Student: The target is a DUF3859 domain-containing protein from Cypionkella sp.

Target sequence: MRKILIIALTVCSSLAAAGTTPAPQHSAQIAQLAAQVMCSPRITDRTTAAQISDGFINQAKALPKLRFDQQAVPAAIGVSFGVVFQPEHALAGVRNLTYRPNQAKPDVYYADIPAKPDRFNGFSFELPEELQIGLWRFESWQGDSLLYRAEFQVVPADSLPQLVAQCQGMS

Starting minibinder: MTRAEIEAAIDAMTEERKREAEARFRALAEEVIRENDVDPAWFNPGFAGHPDAVLVLSDEELRAYIERRIDALRRR

Backbone model:
Amino acid sequence: MRKILIIALTVCSSLAAAGTTPAPQHSAQIAQLAAQVMCSPRITDRTTAAQISDGFINQAKALPKLRFDQQAVPAAIGVSFGVVFQPEHALAGVRNLTYRPNQAKPDVYYADIPAKPDRFNGFSFELPEELQIGLWRFESWQGDSLLYRAEFQVVPADSLPQLVAQCQGMS
Amino acid sequence: MTRAEIEAAIDAMTEERKREAEARFRALAEEVIRENDVDPAWFNPGFAGHPDAVLVLSDEELRAYIERRIDALRRR
Repeated sequence: MRKILIIALTVCSSLAAAGTTPAPQHSAQIAQLAAQVMCSPRITDRTTAAQISDGFINQAKALPKLRFDQQAVPAAIGVSFGVVFQPEHALAGVRNLTYRPNQAKPDVYYADIPAKPDRFNGFSFELPEELQIGLWRFESWQGDSLLYRAEFQVVPADSLPQLVAQCQGMS
Repeated sequence: MTRAEIEAAIDAMTEERKREAEARFRALAEEVIRENDVDPAWFNPGFAGHPDAVLVLSDEELRAYIERRIDALRRR
């Protein structure tokens, strides 16, 4: 009687990260998830009154079509990074944590997440003090259940000059 | 506030108070965005660029932080 050794591989825990950053992981409550880098949308002066959408996940405009499947992030204004995902079901009372370099405590955000594609949880570099080089981690929890975890390495901007030029309109 | 003071203040908050502080911050940000005619799509996803201290900042400090981000977005 041969026991087939079931290697309990969570698909997201052993992906071929670039040797330094583990692949994102997520629970079965998340249908699809990717760690991505993209260019932050440019703002134009507008006369229409506006409001923050539901804050954390909801987007009034679609994410950029051109997104990079990578976990290396240049520390540059106009760069955004994080997870793009779709939950299996609407999720209520989700606690979202952002671990930054040089902080012992994570940023904490609470949100309800609709069961829609292209939900985004991440960070957008807009202020110089936000350009903290090192390990960034996004975690999302429902109660004590981890929904996902994704890590990013923020690197000097001159390490990824083509991406920076693209996001700052200098290409 | 020092880094240590911010962390101690956050640690002293219940989860209910943290949620209330986030709701207050969100309401204030909506007001400031409206006053400045900013498309919320540009200010939001995640408002994730706010400091961890947002939970303990005064309304004046929160308004100043939000206005700094709007000004930065406009210069880009």

Tutor: Every structure and outcome here reflects a model's prediction of the interface, and none is a laboratory measurement.

Student: What happens with R69K and R76L together? The binder's Arg69 lies against target Glu126 and Leu127 and pairs with Glu130. Its Arg76 hydrogen-bonds to target Pro41 and Arg42, touches Gly78 and forms a salt bridge with Glu126.

Tutor: The pair is predicted to be damaging, so the starting design remains the current lead. Lys69 takes up a salt bridge with target Glu126, while Leu76 rests against target Arg42, Ile77 and Gly78 without hydrogen bonding. Losing arginine's polar contacts may be the cost, but this variant cannot separate the swaps.

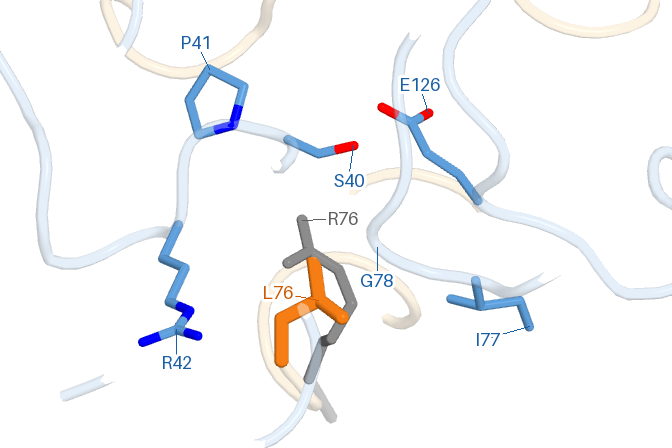
R76L near target Pro41, Arg42, Ile77 and Glu126, with the old side chain in gray, the new one in orange and target residues in blue. In every panel, a dashed line is a polar contact in that particular model; the text counts only contacts that most of the models share.

Student: What about E22Q with P45Y? Binder Glu22 sits against target Tyr109 and Tyr110, and binder Pro45 only grazes target Gly55.

Tutor: This variant is predicted to be advantageous and becomes the current lead. The binder settles into a different position. Gln22 keeps both tyrosine contacts and hydrogen-bonds to the backbone of target Tyr110, while Tyr45 reaches target Ser40, Pro41 and Phe120. An amide can donate a hydrogen bond where a carboxylate cannot, and an aromatic ring covers more surface than proline. Either or both could explain the gain.

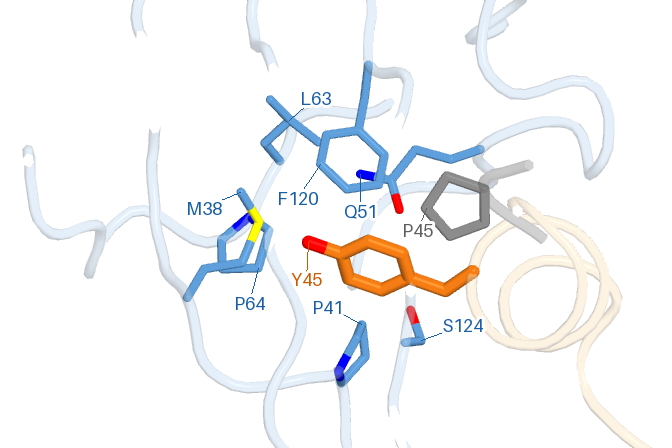
P45Y among target Pro41, Leu63, Pro64 and Phe120.

Student: In the binder's second helix, Arg26 hydrogen-bonds to the backbone of target Tyr110. How does R26E fare?

Tutor: The prediction is advantageous, and Glu26 joins the current lead. It gives up that bond and lies against target Ile57. Perhaps the long, positive arginine fits poorly where binder Gln22 already engages the same backbone, though the contacts alone do not settle this.

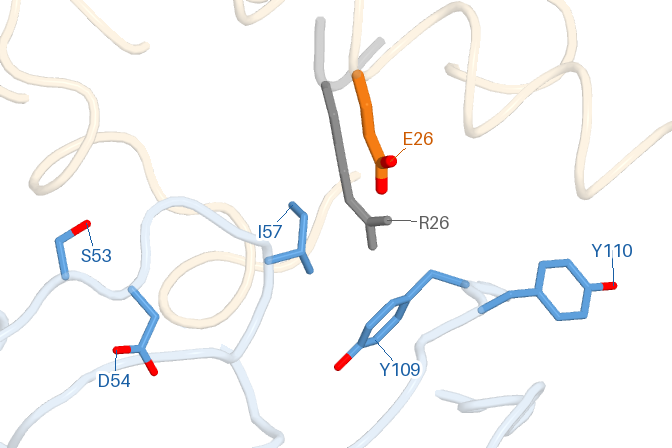
R26E with target Ile57, Tyr109 and Tyr110.

Student: And R68Y? Arg68, in the binder's last helix, leans on target Leu127 and forms a salt bridge with Glu129.

Tutor: That swap is predicted to be severely damaging, and Arg68 stays. The variant cannot be placed reliably on the target, so there are no new contacts to read. Tyrosine might cover a leucine, but it has no positive charge to offer the glutamate, which is a plausible reason.

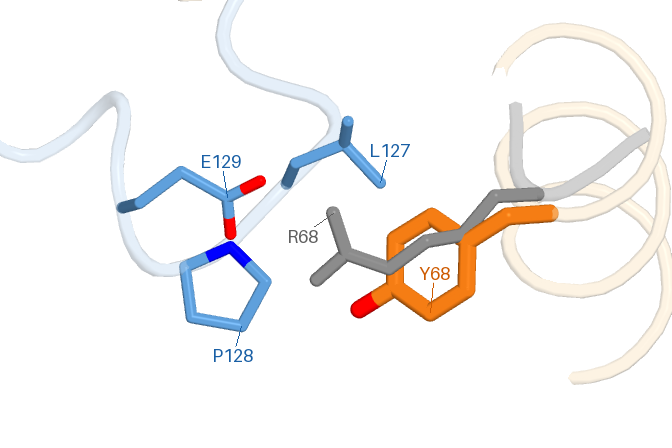
R68Y near target Leu127, Pro128 and Glu129, with the variant overlaid on the earlier design's pose.

Student: Binder Glu15 touches target Tyr110 and hydrogen-bonds to it. What does E15K do?

Tutor: It is predicted to be damaging, so the current lead keeps Glu15. Lysine still touches the tyrosine, but the hydrogen bond disappears, as do contacts from binder Glu7 to target Lys105 and from binder Lys18 to Tyr110. This spot may prefer a hydrogen-bond acceptor to a positive charge.

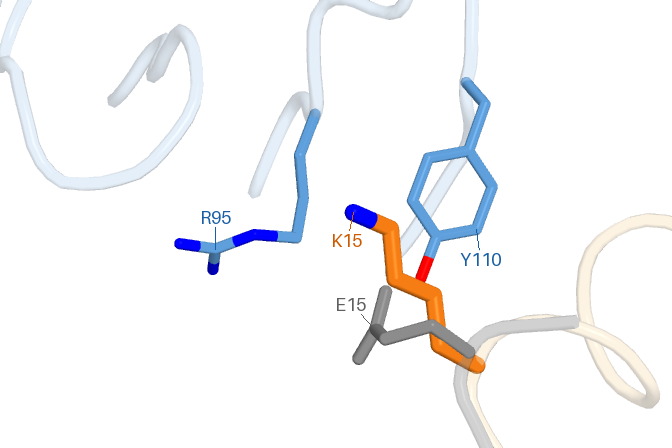
E15K beside target Arg95 and Tyr110.

Student: Binder Lys18 also rests on target Tyr110. What about K18L?

Tutor: Leucine is predicted to be tolerated, with no clear gain, and is not carried forward. It meets the same tyrosine, which suggests that the hydrocarbon part of lysine supplies this contact and its charge matters little.

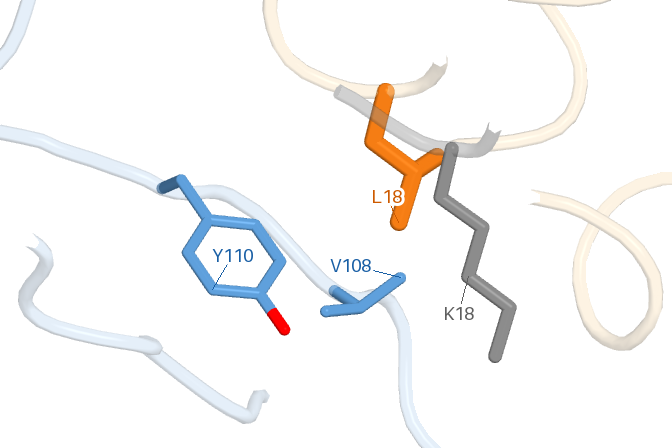
K18L near target Val108 and Tyr110.

Student: How do G49S and H50I fare together, in a binder loop? Gly49 brushes target Gly122 and Phe123, and His50 is only just in reach of target Arg100 and Asp107 through Tyr109.

Tutor: They are predicted to be tolerated, leaving the current lead unchanged. Ser49 meets target Thr98, Ile50 meets Tyr109, and binder Ala48 picks up target Asn121. Added contacts evidently need not improve a design, although opposing effects of the swaps could be cancelling.

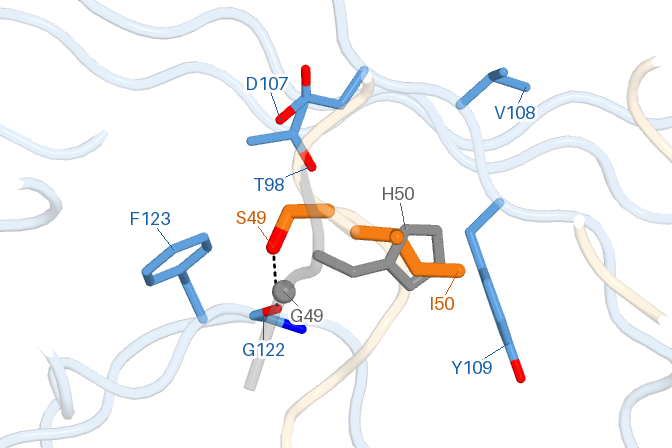
G49S and H50I near target Thr98, Tyr109, Gly122 and Phe123.

Student: What about R76Q? At the binder's tip, Arg76 now hydrogen-bonds to the backbone of target Ser40 and Pro41, and through its own backbone to Arg42. It also touches target Ile77 and Gly78 and pairs with Glu126.

Tutor: The predicted effect is very damaging, and arginine stays. Gln76 makes only glancing contact with target Ile77, Gly78 and Phe125. Binder Arg69 gains a salt bridge with Glu126, but that does not compensate. Being polar seems insufficient here: the site probably needs arginine's reach and its spread of hydrogen-bond donors.

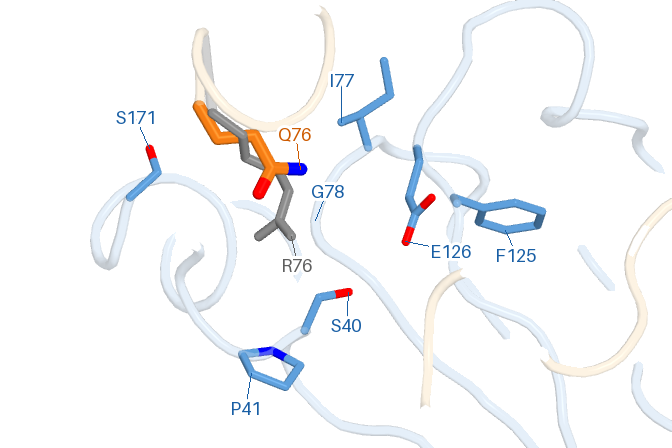
R76Q near target Ser40, Pro41, Ile77, Gly78 and Glu126.

Student: Binder Glu26 lies against target Ile57. What if it undergoes E26Q?

Tutor: The swap is predicted to be tolerated, and the current lead retains glutamate. Gln26 hydrogen-bonds to target Tyr109 instead. Since a neutral residue does about as well, the earlier gain probably owes more to removing arginine than to adding negative charge.

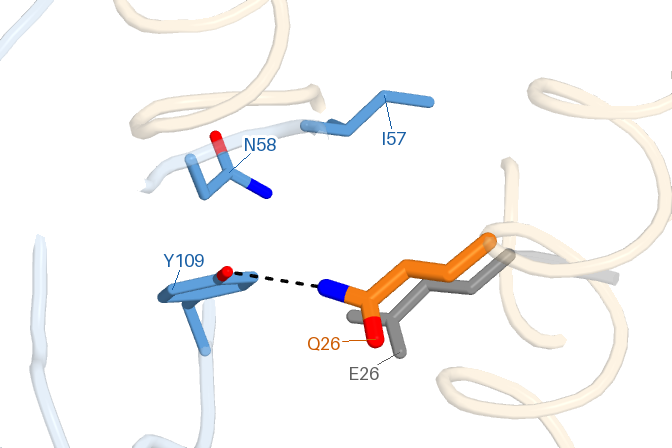
E26Q with target Ile57, Asn58 and Tyr109.

Student: The backbone of binder Asp52 hydrogen-bonds to target Asp107, with their negative charges close together. How does D52S turn out?

Tutor: Serine is predicted to be advantageous and enters the current lead. It keeps that bond and adds one to the backbone of target Val108. Elsewhere, binder Arg34 bonds to the backbone of target Gly55, binder Asn44 meets target Ala60, and binder Leu73 meets target Ile43. A small, neutral hydroxyl likely relieves the repulsion while still suiting the exposed backbone of this target strand.

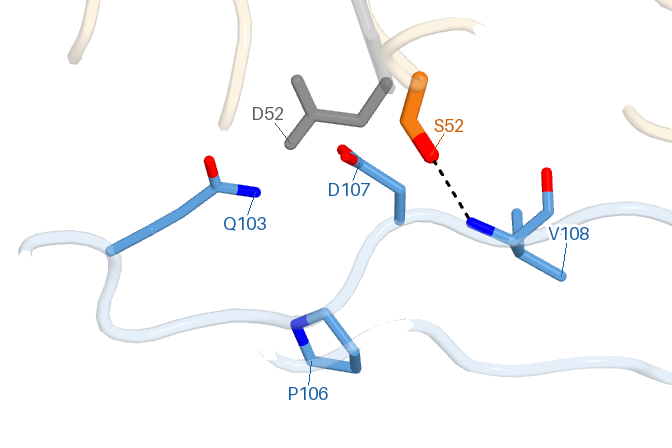
D52S beside target Asp107 and Val108.

Student: What of P40N with A72L? Binder Pro40 sits against target Phe56, and binder Ala72 skims target Glu126 and Leu127.

Tutor: Together they are predicted to be damaging, and neither is kept. Asn40 merely brushes target Ser53, and Leu72 engages no more than alanine does. Binder Arg34 loses its bond to target Gly55, and binder Trp42 loses target Arg42 and Ala49. Proline may hold the short helix around Trp42 in shape, but the blame cannot be assigned to one swap.

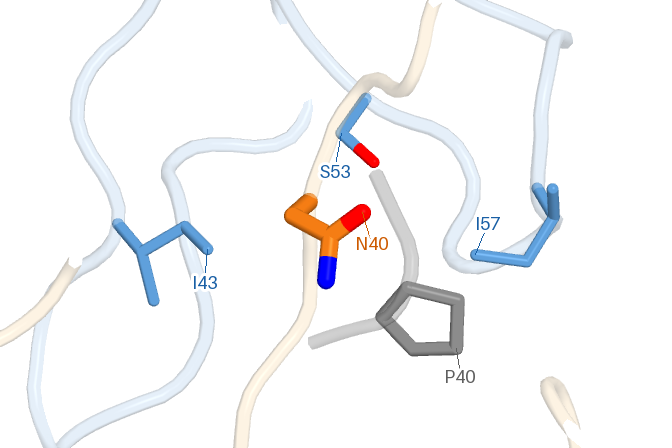
P40N near target Ile43, Ser53 and Ile57, with the old binder overlaid on the new pose.

Student: And A41E with R76L? Binder Ala41 touches target Ala49, while Arg76 bonds to target Pro41 and Arg42 and lies against Ile77.

Tutor: This combination is predicted to be damaging, so the current lead stands. Glu41 meets target Lys61, and Leu76 touches target Ile77 and Gly78 but loses the hydrogen bonds. Contacts also rearrange around target Phe56. The loss at the tip is a likely contributor, though the effect of Glu41 is mixed in.

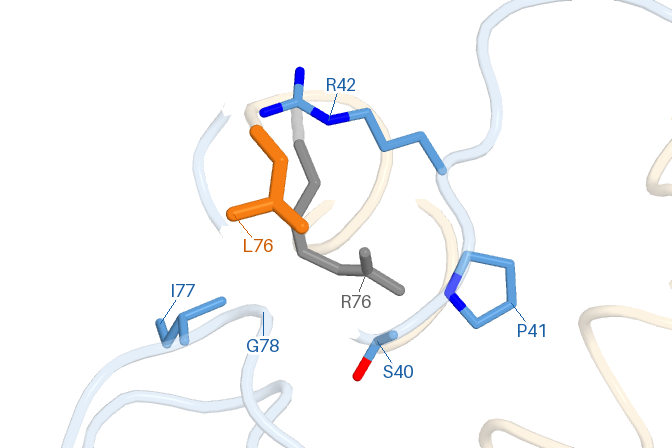
R76L with target Ser40, Pro41, Arg42, Ile77 and Gly78.

Student: What does R76L do alone, starting from those same contacts with target Pro41, Arg42 and Ile77?

Tutor: Alone, it is predicted to be severely damaging and is not adopted. Leucine again lies against target Ile77 and Gly78, while binder Trp42 loses target Ala49 and Ile52. Leucine's side chain cannot donate to a backbone carbonyl, so arginine's bonding probably helps secure the wider interface. The contacts do not explain why the paired variants suffer less.

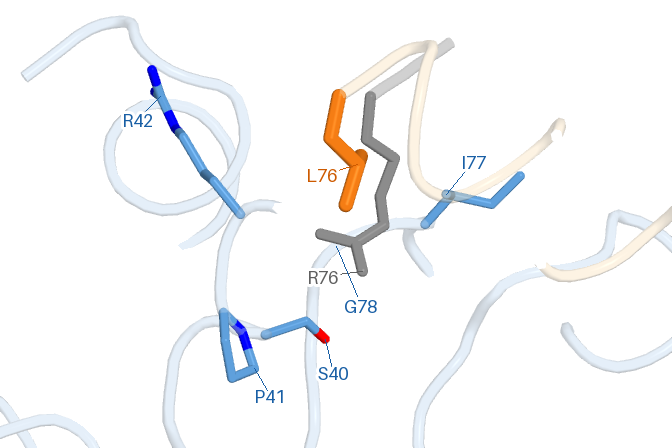
R76L on its own, near target Pro41, Arg42, Ile77 and Gly78.

Student: How about P40I, where the binder's proline rests on target Phe56?

Tutor: A damaging effect is predicted, and Pro40 remains. The binder moves on the target, leaving Ile40 in faint contact with target Ile57 and Asn58. Binder Phe47 gains target Tyr109, but binder Glu30, Arg34 and Trp42 all lose contacts. With neither a polar nor a hydrophobic replacement faring well, proline's compact, rigid ring may be what matters.

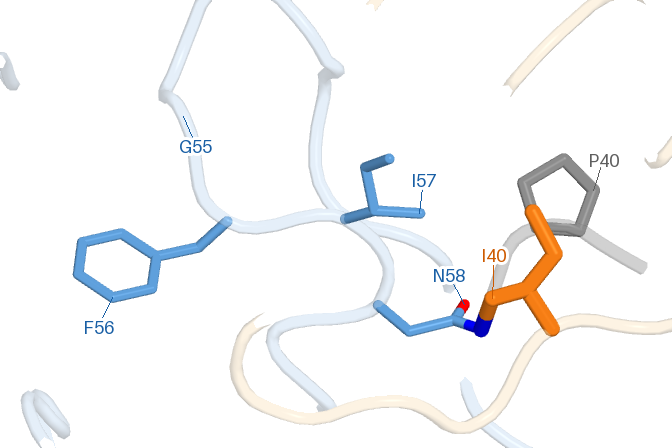
P40I beside target Gly55, Phe56, Ile57 and Asn58.

Student: What happens with L55E and R68P? Binder Leu55 lightly touches target Val108, and binder Arg68 contacts target Leu127 and pairs with Glu129.

Tutor: They are predicted to be highly damaging, with no dependable bound arrangement, and both are left behind. Proline removes the charge and tends to break a helix, while glutamate at position 55 could disturb the binder's own packing. The result fits a need for Arg68, without isolating it.

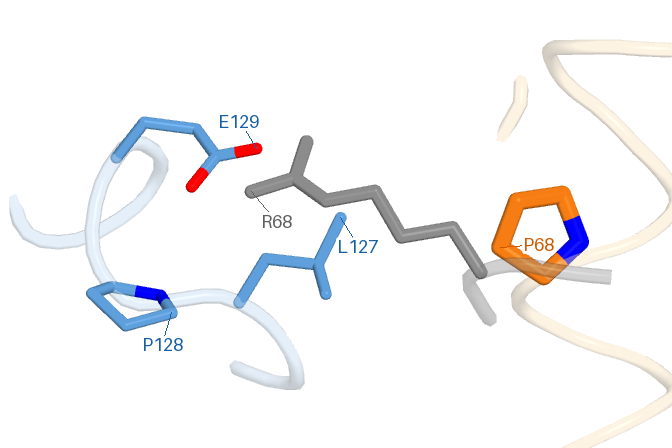
R68P near target Leu127, Pro128 and Glu129.

Student: Binder Arg69 now just lies against target Glu126. What does R69K do by itself?

Tutor: It is predicted to be tolerated, and the current lead stays as it is. Lys69 touches target Glu126 and Leu127 and forms salt bridges with Glu126 and Glu130, while binder Arg34 loses its bond to target Gly55. Either positive residue seems to suit this acidic patch, which points to R76L as the likelier culprit in their earlier pairing.

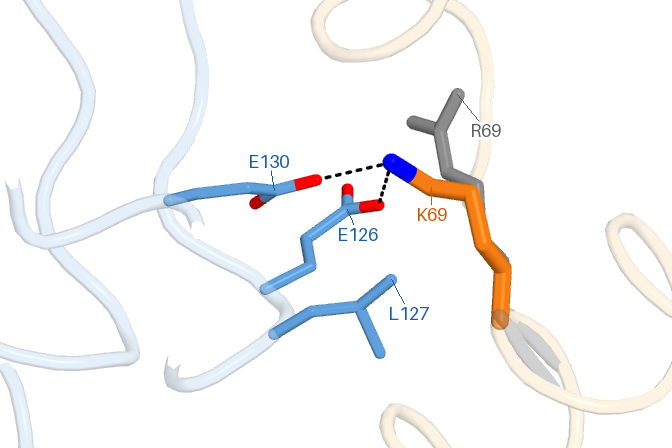
R69K with target Glu126, Leu127 and Glu130.

Student: Which design comes out best overall?

Tutor: The one carrying E22Q, R26E, P45Y and D52S. It is predicted to be far better than the start, and its interface is modelled with confidence.

Final sequence: MTRAEIEAAIDAMTEERKREAQARFEALAEEVIRENDVDPAWFNYGFAGHPSAVLVLSDEELRAYIERRIDALRRR

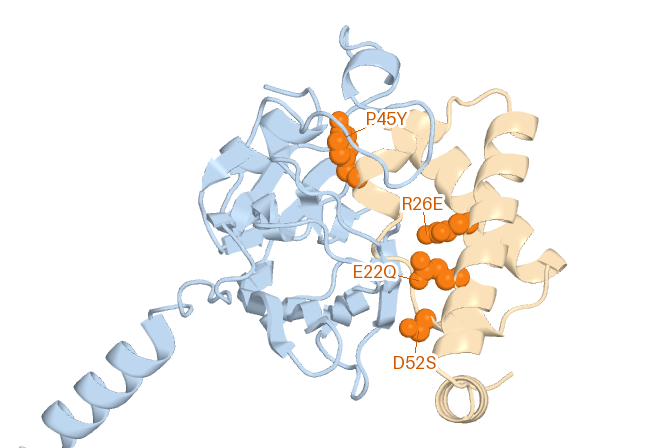
The whole final complex, with the target in pale blue, the binder in pale orange and side chains that differ from the start as orange spheres.

Student: So what does this target want from a binder?

Tutor: The predictions favor arginine at binder position 76, bonding to the target backbone at Pro41, and at position 68, beside target Leu127 and Glu129. Position 69 accepts arginine or lysine. Around target Tyr109 and Tyr110, they favor glutamate over lysine at binder position 15 and accept lysine or leucine at 18. Position 26 does better with glutamate or glutamine than with arginine, and position 52 with a small, neutral serine facing target Asp107.

The best design also has Gln22 bonding to the backbone of target Tyr110 and Tyr45 against target Pro41, Leu63, Pro64 and Phe120, although their benefit is seen only as a pair. Binder Pro40 is favored against target Phe56, near binder Trp42, which is never varied but covers target Ile43, Ala49 and Ile52.

The predictions argue against replacing Arg68, Arg76 or Pro40, putting a negative charge beside target Asp107, and trading well-placed polar bonds for hydrophobic contact alone.